# Substitutions in a minibinder against a Brevundimonas PAS fold-4 protein

The starting design was a 68-residue, three-helix minibinder modelled against a PAS fold-4 domain-containing protein from Brevundimonas.

Target sequence: MPDAAAPHTAFLRPMLELMAEHLGGAVILHSAPTGEILMAAGGVPGLAFDNAVGATAEDYVGRFEVYAQDGSVAKLEALPVVRAMATGQAVVDEVWLLGAGADPVPVFVDSYPLKDDNGAVIGVIATATDPKRWAMRAERLKQSISLRDRFVRD

Starting binder: LEKFEGISKEDFLEAAEGIADQAIERFKRYLEELDRHHHHDERLNEEDIEETTERFGRLLDRIRRFFE

The two are predicted to dock like this:
């Protein structure tokens, strides 16, 4: 009998999808303490987070060829998800380079620890967003305004 | 996934609020960067920021209602 067998947690996927839609990026749920990817919604061009479901932080740091902003190879303990789990505090506004091929893709990475009622960290919601998406949105809006100005003067 | 049955609603909402705040802040930074090269529309930047803020506000309202 296939089913919606976990109705109490059934909200997680729709909520991740809703967040990813509003962000225009990826939203990933990680399990503590290993950082295992449980589900992913949305995406970033050039990156396939769906293929990494089941990978722990140790697995995906090697699989994705993760680099810090300065270009150095990431160490496991430096990963934002790992730091968020270890400290119980959000790790936000960091740029990381994620490589799933020849050229690493820069992304904004935010990691928010999730706690149970006892305060224990049970997971992390991580977001990955393309820096160029917000720049492209702003540029398109400015271009649309410029077109209206020309029509008004004509 | 069963361990997330005991998730703190306040922590989940706090994470969602953080996600929204960072997205808005990044949008503001990109508008400011674009404006350094064009001086014609400070009011439109404010309207764009307000629109983005309202969109994320509606997202947060939908999440809050789910937990009520």
């Amino acid at each position: 009998m296939p089913d919606a067998a976990a109705p109490h947690t059934a909200f997680l996927r729709p909520m991740l999808e809703l967040m990813a839609e509003h962000l225009g990026g990826a939203v990933i749920l990680h399990s503590a303490p290993t950082g295992e990817i449980l589900m992913a919604a949305g995406g970033v061009p050039g990156l396939a987070f769906d293929n990494a479901v089941g990978a722990t932080a140790e697995d995906y740091v090697g699989r994705f060829e993760v680099y810090a902003q300065d270009g150095s190879v990431a160490k496991l303990e430096a990963l934002p998800v790992v730091r968020a789990m270890a400290t119980g505090q959000a790790v936000v506004d960091e740029v990381w380079l994620l490589g799933a091929g020849a050229d690493p893709v820069p992304v904004f990475v935010d990691s928010y620890p999730l706690k149970d009622d006892n305060g224990a960290v049970i997971g992390v919601i991580a977001t990955a967003t393309d820096p160029k998406r917000w720049a492209m949105r702003a540029e398109r809006l400015k271009q649309s305004i410029s077109l209206r100005d020309r029509f008004v003067r004509d | 996934l069963e361990k997330f049955e005991g998730i703190s609603k306040e922590d989940f909402l706090e994470a969602a609020e953080g996600i929204a705040d960072q997205a808005i802040e990044r949008f503001k930074r990109y508008l400011e960067e674009l404006d350094r090269h064009h001086h014609h529309d400070e009011r439109l930047n404010e309207e764009d920021i307000e629109e983005t803020t309202e969109r994320f506000g509606r997202l947060l309202d939908r999440i809050r209602r789910f937990f009520e």

The binder's first helix set F4 among target L12, L29, L38, L114 and I122. Helix 2 crossed the target's strands around Y112 and reached the helix bearing W134, while helix 3 lay along the target helix running from F11 to L23. Every structure and outcome here was computed, and none was measured at the bench.

## Round 1: R26->F and R29->N

Predicted affinity fell sharply with R26->F and R29->N. Both helix 2 arginines had formed salt bridges with target D93, and R26 another with D110. The variant could not be placed reliably, but removing both charges probably left this acidic patch poorly matched. The starting design remained the incumbent.

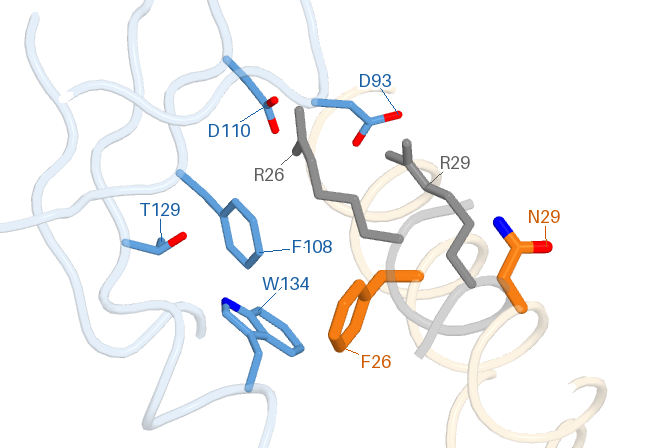
R26->F and R29->N near target D93 and D110, with old side chains gray, new ones orange and target residues blue. The close-ups each come from a single predicted structure, whose polar contacts are dashed; the text follows the consensus of the predictions, so the two can differ.

## Round 2: F56->L and F67->I

Together, F56->L and F67->I were predicted to be harmful. On helix 3, F56 had rested against target H22 and L23, and F67 against F11. Smaller side chains may have covered these surfaces less well, though no dependable model of the complex emerged.

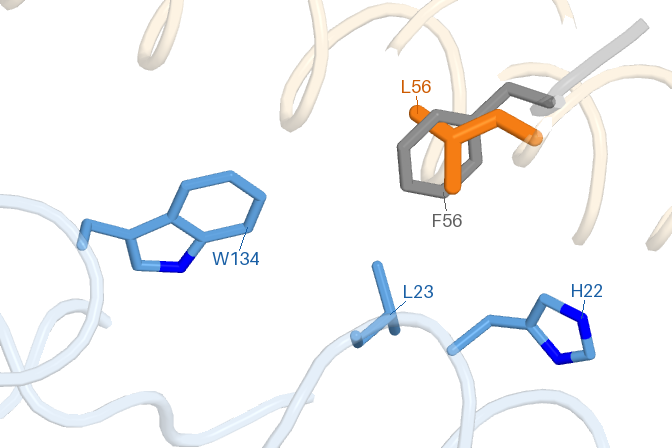
F56->L beside target H22, L23 and W134.

## Round 3: D48->A

With D48->A, predicted affinity rose greatly, and the variant became the incumbent. This helix 3 position touched target L141 before and after, so the likely benefit was removing a charge from a nonpolar contact. Binder F27 also gained contacts with target A138 and L141, and binder L31 with K142, although R26 lost its bridge to target D93.

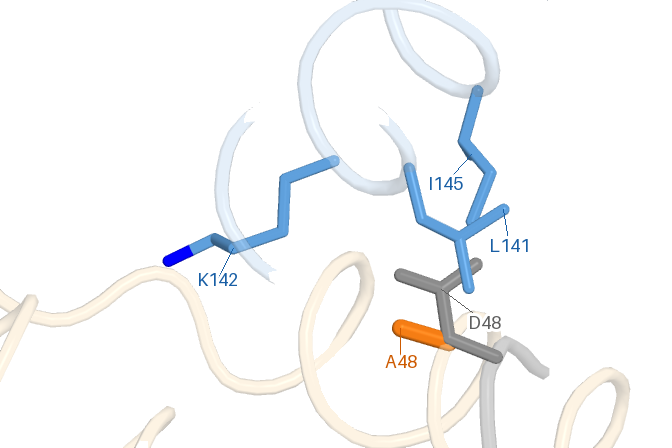
D48->A beside target L141, K142 and I145.

## Round 4: K3->Q, G6->Y, G18->Y and R55->Q

Combining K3->Q, G6->Y, G18->Y and R55->Q lowered predicted affinity. The glycines' backbone hydrogen bonds to target D117 and Y112 disappeared, although Y18 leaned on target A90 and Y112. Q3 kept a hydrogen bond to target S31, and position 55 traded one to H22 for one to R137. The lost backbone bonds may have mattered, but no cause was isolated.

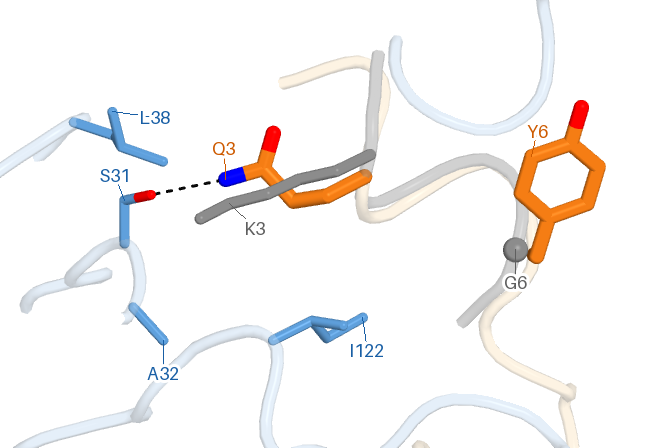
K3->Q and G6->Y with target S31, A32 and I122.

## Round 5: Q22->Y and A23->F

The helix 2 pair Q22->Y and A23->F was predicted to be very harmful. Y22 added a hydrogen bond to target D93, and F23 reached beyond W134 to target L23, T127 and T129. Elsewhere, binder I7, A15 and I63 lost contacts, suggesting that the larger rings shifted the binder in its seat.

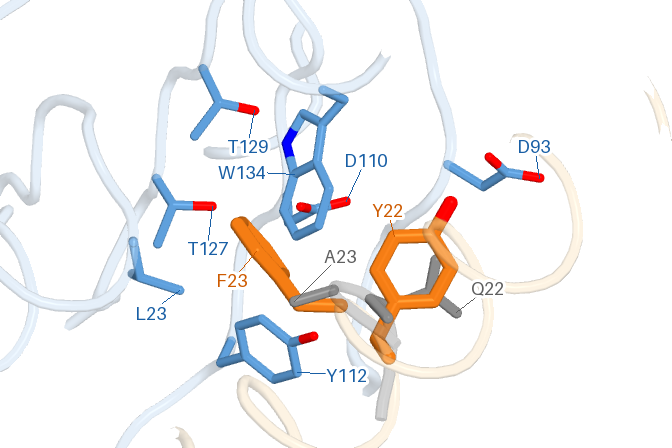
Q22->Y and A23->F among target L23, D93, T127 and W134.

## Round 6: F66->W

F66->W left predicted affinity about the same and was not kept. Near the end of helix 3, tryptophan retained contact with target F11 and added P14 and M15. Binder I7 and F12 lost touch with F11, perhaps offsetting the gain.

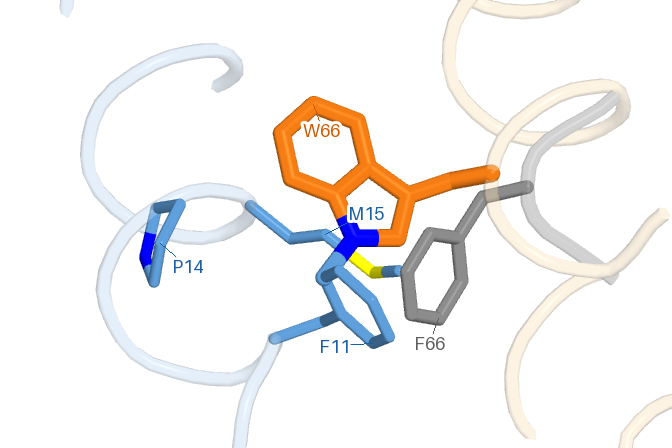
F66->W beside target F11, P14 and M15.

## Round 7: E2->D, F56->R, L59->V and I63->K

A steep drop in predicted affinity followed E2->D, F56->R, L59->V and I63->K. E2 had no consistent partner, but the other three had covered target M15, L18, M19, H22 and L23. The variant's placement was uncertain. Two positive charges on this oily face of helix 3 were a plausible cause.

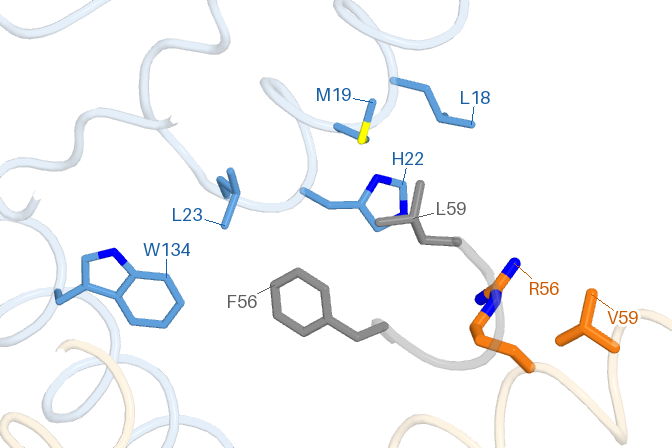
F56->R and L59->V, laid onto the earlier design's pose, near target L18, M19, H22 and L23.

## Round 8: D11->Q

D11->Q was predicted to be neutral. Early in helix 2, glutamine stayed against target K115 and added a hydrogen bond to its backbone. That bond brought no net advantage, and the incumbent stood.

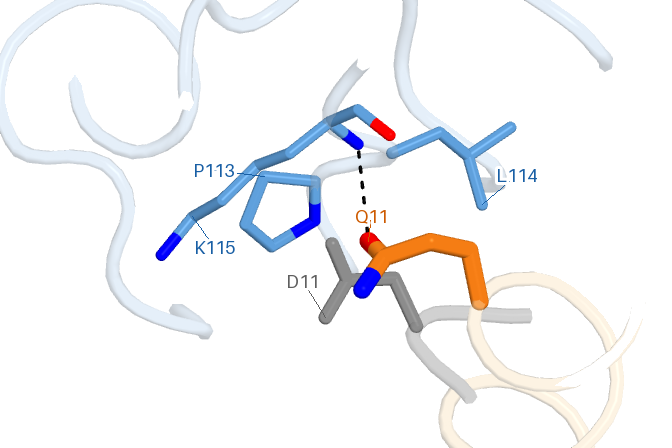
D11->Q beside target P113, L114 and K115.

## Round 9: K3->L, Q22->V, F27->Y and A48->Y

With K3->L, Q22->V, F27->Y and A48->Y, predicted affinity fell far below the incumbent's. L3 lost lysine's hydrogen bonds, and V22 kept only target V92. Neither tyrosine held a stable contact, whereas F27 and A48 had both met target L141. Larger, more polar side chains may have fitted poorly there.

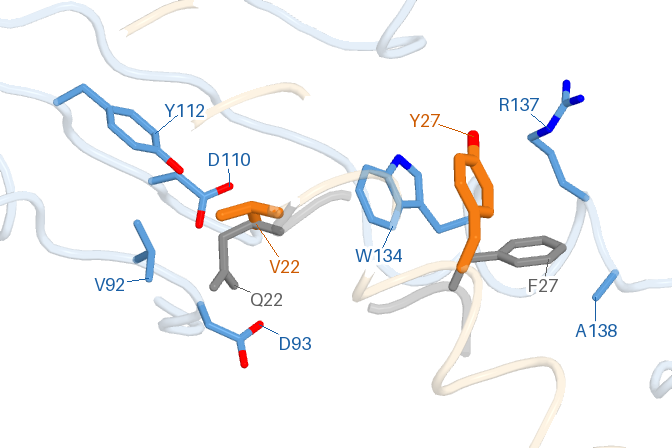
F27->Y and Q22->V with target V92, D110, W134 and A138.

## Round 10: S8->K and L59->S

Pairing S8->K with L59->S was predicted to be strongly harmful. Loop position 8 lost its backbone hydrogen bond with target K115. S59 hydrogen-bonded to target H22 but gave up leucine's contacts with L18 and M19, a nonpolar surface that serine is ill suited to cover. Either loss could have been responsible.

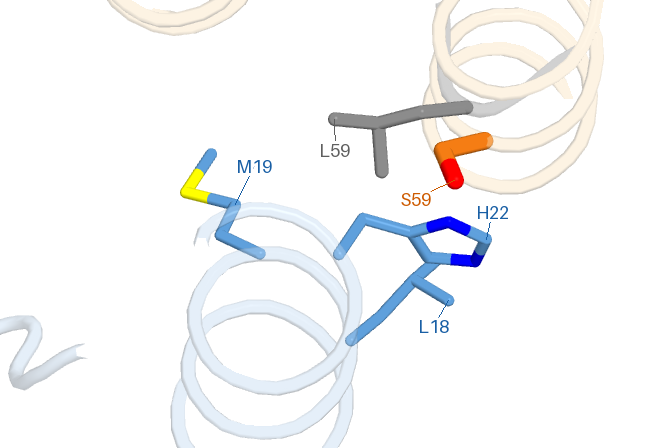
L59->S beside target L18, M19 and H22.

## Round 11: F27->Y, R29->K, R62->Y and I63->R

The set F27->Y, R29->K, R62->Y and I63->R cut predicted affinity severely and yielded no trustworthy pose. The original residues had met the target's W134 helix, D93, L18 and the M15/M19 pair, respectively. As in round 7, a charge facing those methionines was suspect, though so was Y27, shared with round 9.

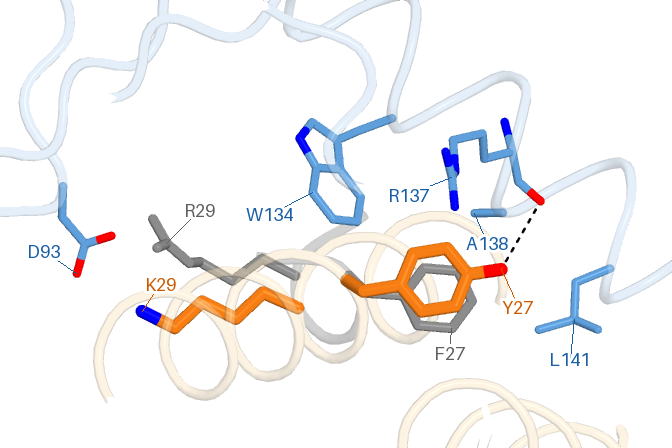
F27->Y and R29->K with target D93, W134 and L141.

## Round 12: D11->S and L34->K

Predicted affinity rose with D11->S and L34->K, and both were carried forward. S11 hydrogen-bonded to the backbone of target K115, while K34 gave up target A138 and formed a salt bridge with E139. Either could have helped, although a similar K115 bond had brought no benefit in round 8.

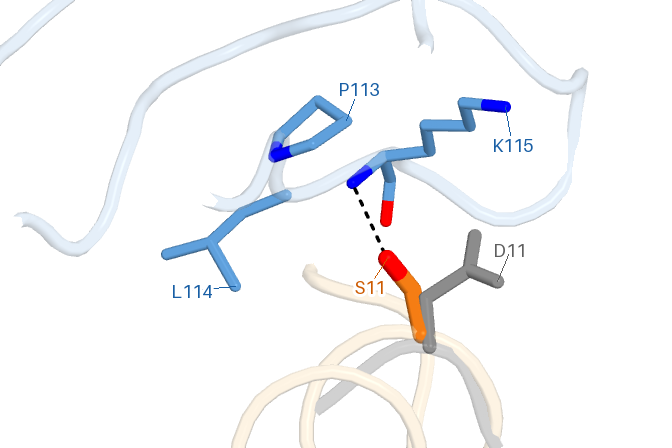
D11->S beside target P113, L114 and K115.

## Round 13: I7->L and Y30->F

I7->L with Y30->F barely moved predicted affinity, so the incumbent stayed. In the loop, L7 lost target P7 but kept L114 and I122. F30 still touched target A135 and A138, suggesting that tyrosine's hydrogen bond to E139 was dispensable.

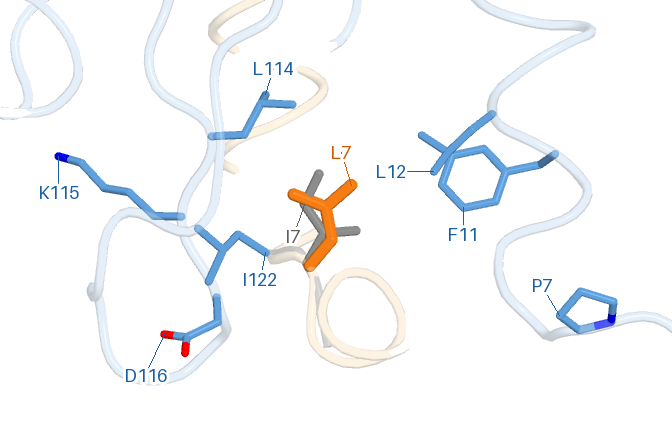
I7->L among target P7, L114 and I122.

## Round 14: Y30->A

On its own, Y30->A was predicted to be harmless, though no improvement, and was set aside. Alanine touched target W134 instead of A135, A138 and E139, while binder L31 picked up A138. The ring itself therefore seemed unnecessary.

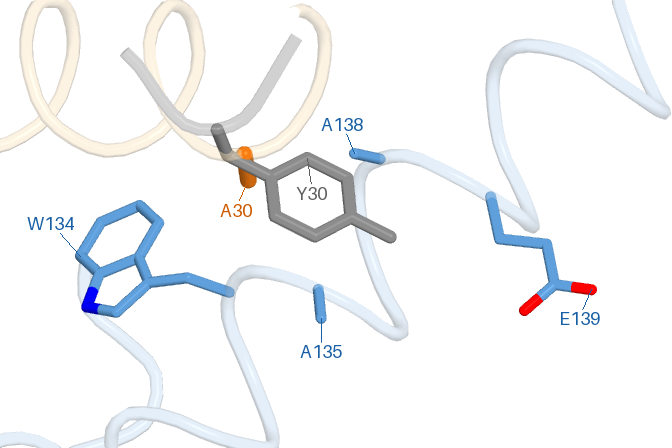
Y30->A beside target W134, A135, A138 and E139.

## Round 15: R55->Y

After R55->Y, predicted affinity held steady and the incumbent was unchanged. This helix 3 position stayed against target H22, losing both a hydrogen bond to its backbone and a like-charge encounter with target R137. Those effects may have cancelled.

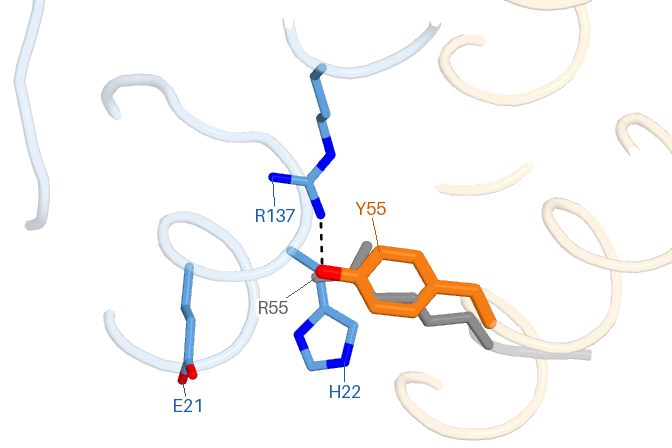
R55->Y beside target E21, H22 and R137.

## Round 16: K3->P and F27->V

K3->P and F27->V made little difference to predicted affinity and were not retained. P3 lost the hydrogen bonds to target S31 and A32, and V27 kept W134 but not A138. This tolerance suggested that losing K3 was not the main problem in rounds 4 and 9.

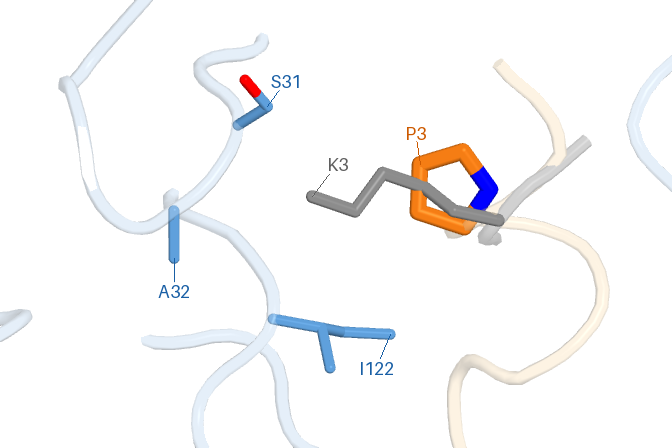
K3->P near target S31, A32 and I122.

## Round 17: I7->M, Y30->A, K34->L and R55->Y

Together, I7->M, Y30->A, K34->L and R55->Y were predicted to be helpful, giving a new incumbent. M7 reached target F11 while keeping L114 and I122. L34 exchanged the salt bridge to target E139 for contact with A138, while A30 met target W134 and Y55 met H22. Since A30 and Y55 had each been neutral alone, the gain might have come from methionine's flexible reach, the restored leucine or the combination.

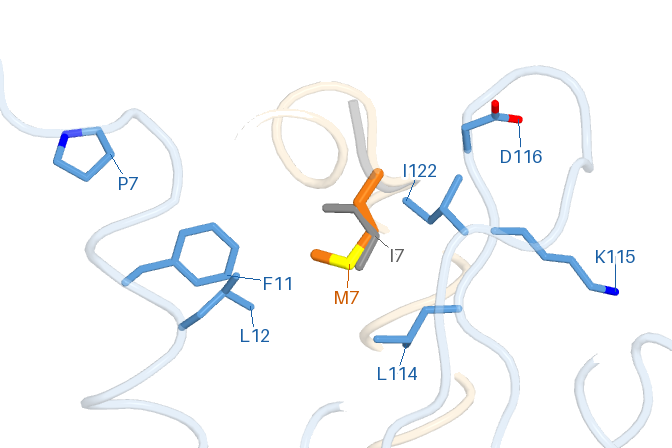
I7->M among target F11, L114 and I122.

## The best design

The round 17 variant ranked best, with predicted affinity far above the start. Its net substitutions were I7->M, D11->S, Y30->A, D48->A and R55->Y.

Final binder: LEKFEGMSKESFLEAAEGIADQAIERFKRALEELDRHHHHDERLNEEAIEETTEYFGRLLDRIRRFFE

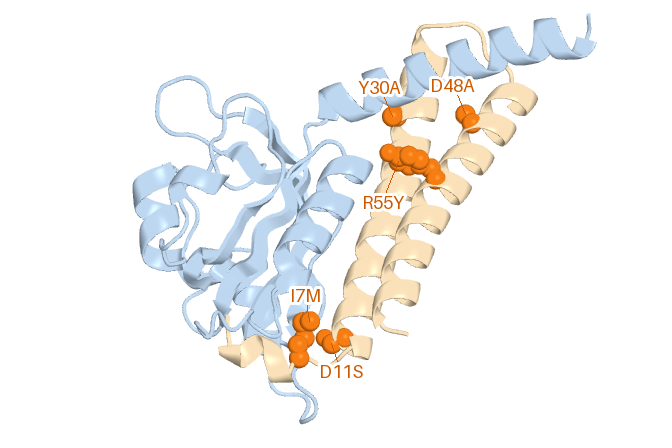
The final complex, with the target pale blue, the binder pale orange and side chains that differ from the start as orange spheres.

## What this target wants from a binder

The predictions favored broad nonpolar contact. The clearest preference was for alanine over aspartate at binder position 48, opposite target L141. They also favored large hydrophobic residues at 56, 59 and 63 along the target's M15 to L23 surface, and arginines at 26 and 29 facing D110 and D93, though that evidence came from grouped substitutions. Binder F4, F12 and I19 sat in nonpolar patches but were never varied. The best design had methionine at 7 and kept the backbone hydrogen bonds of G6, S8 and G18.

Binder positions 3, 11, 30, 55 and 66 tolerated change, and 27 accepted valine. The predictions disfavored combinations that put charged or polar residues on helix 3's oily face, removed both arginines, or introduced bulky rings at 22 and 23 or tyrosines at 27 and 48.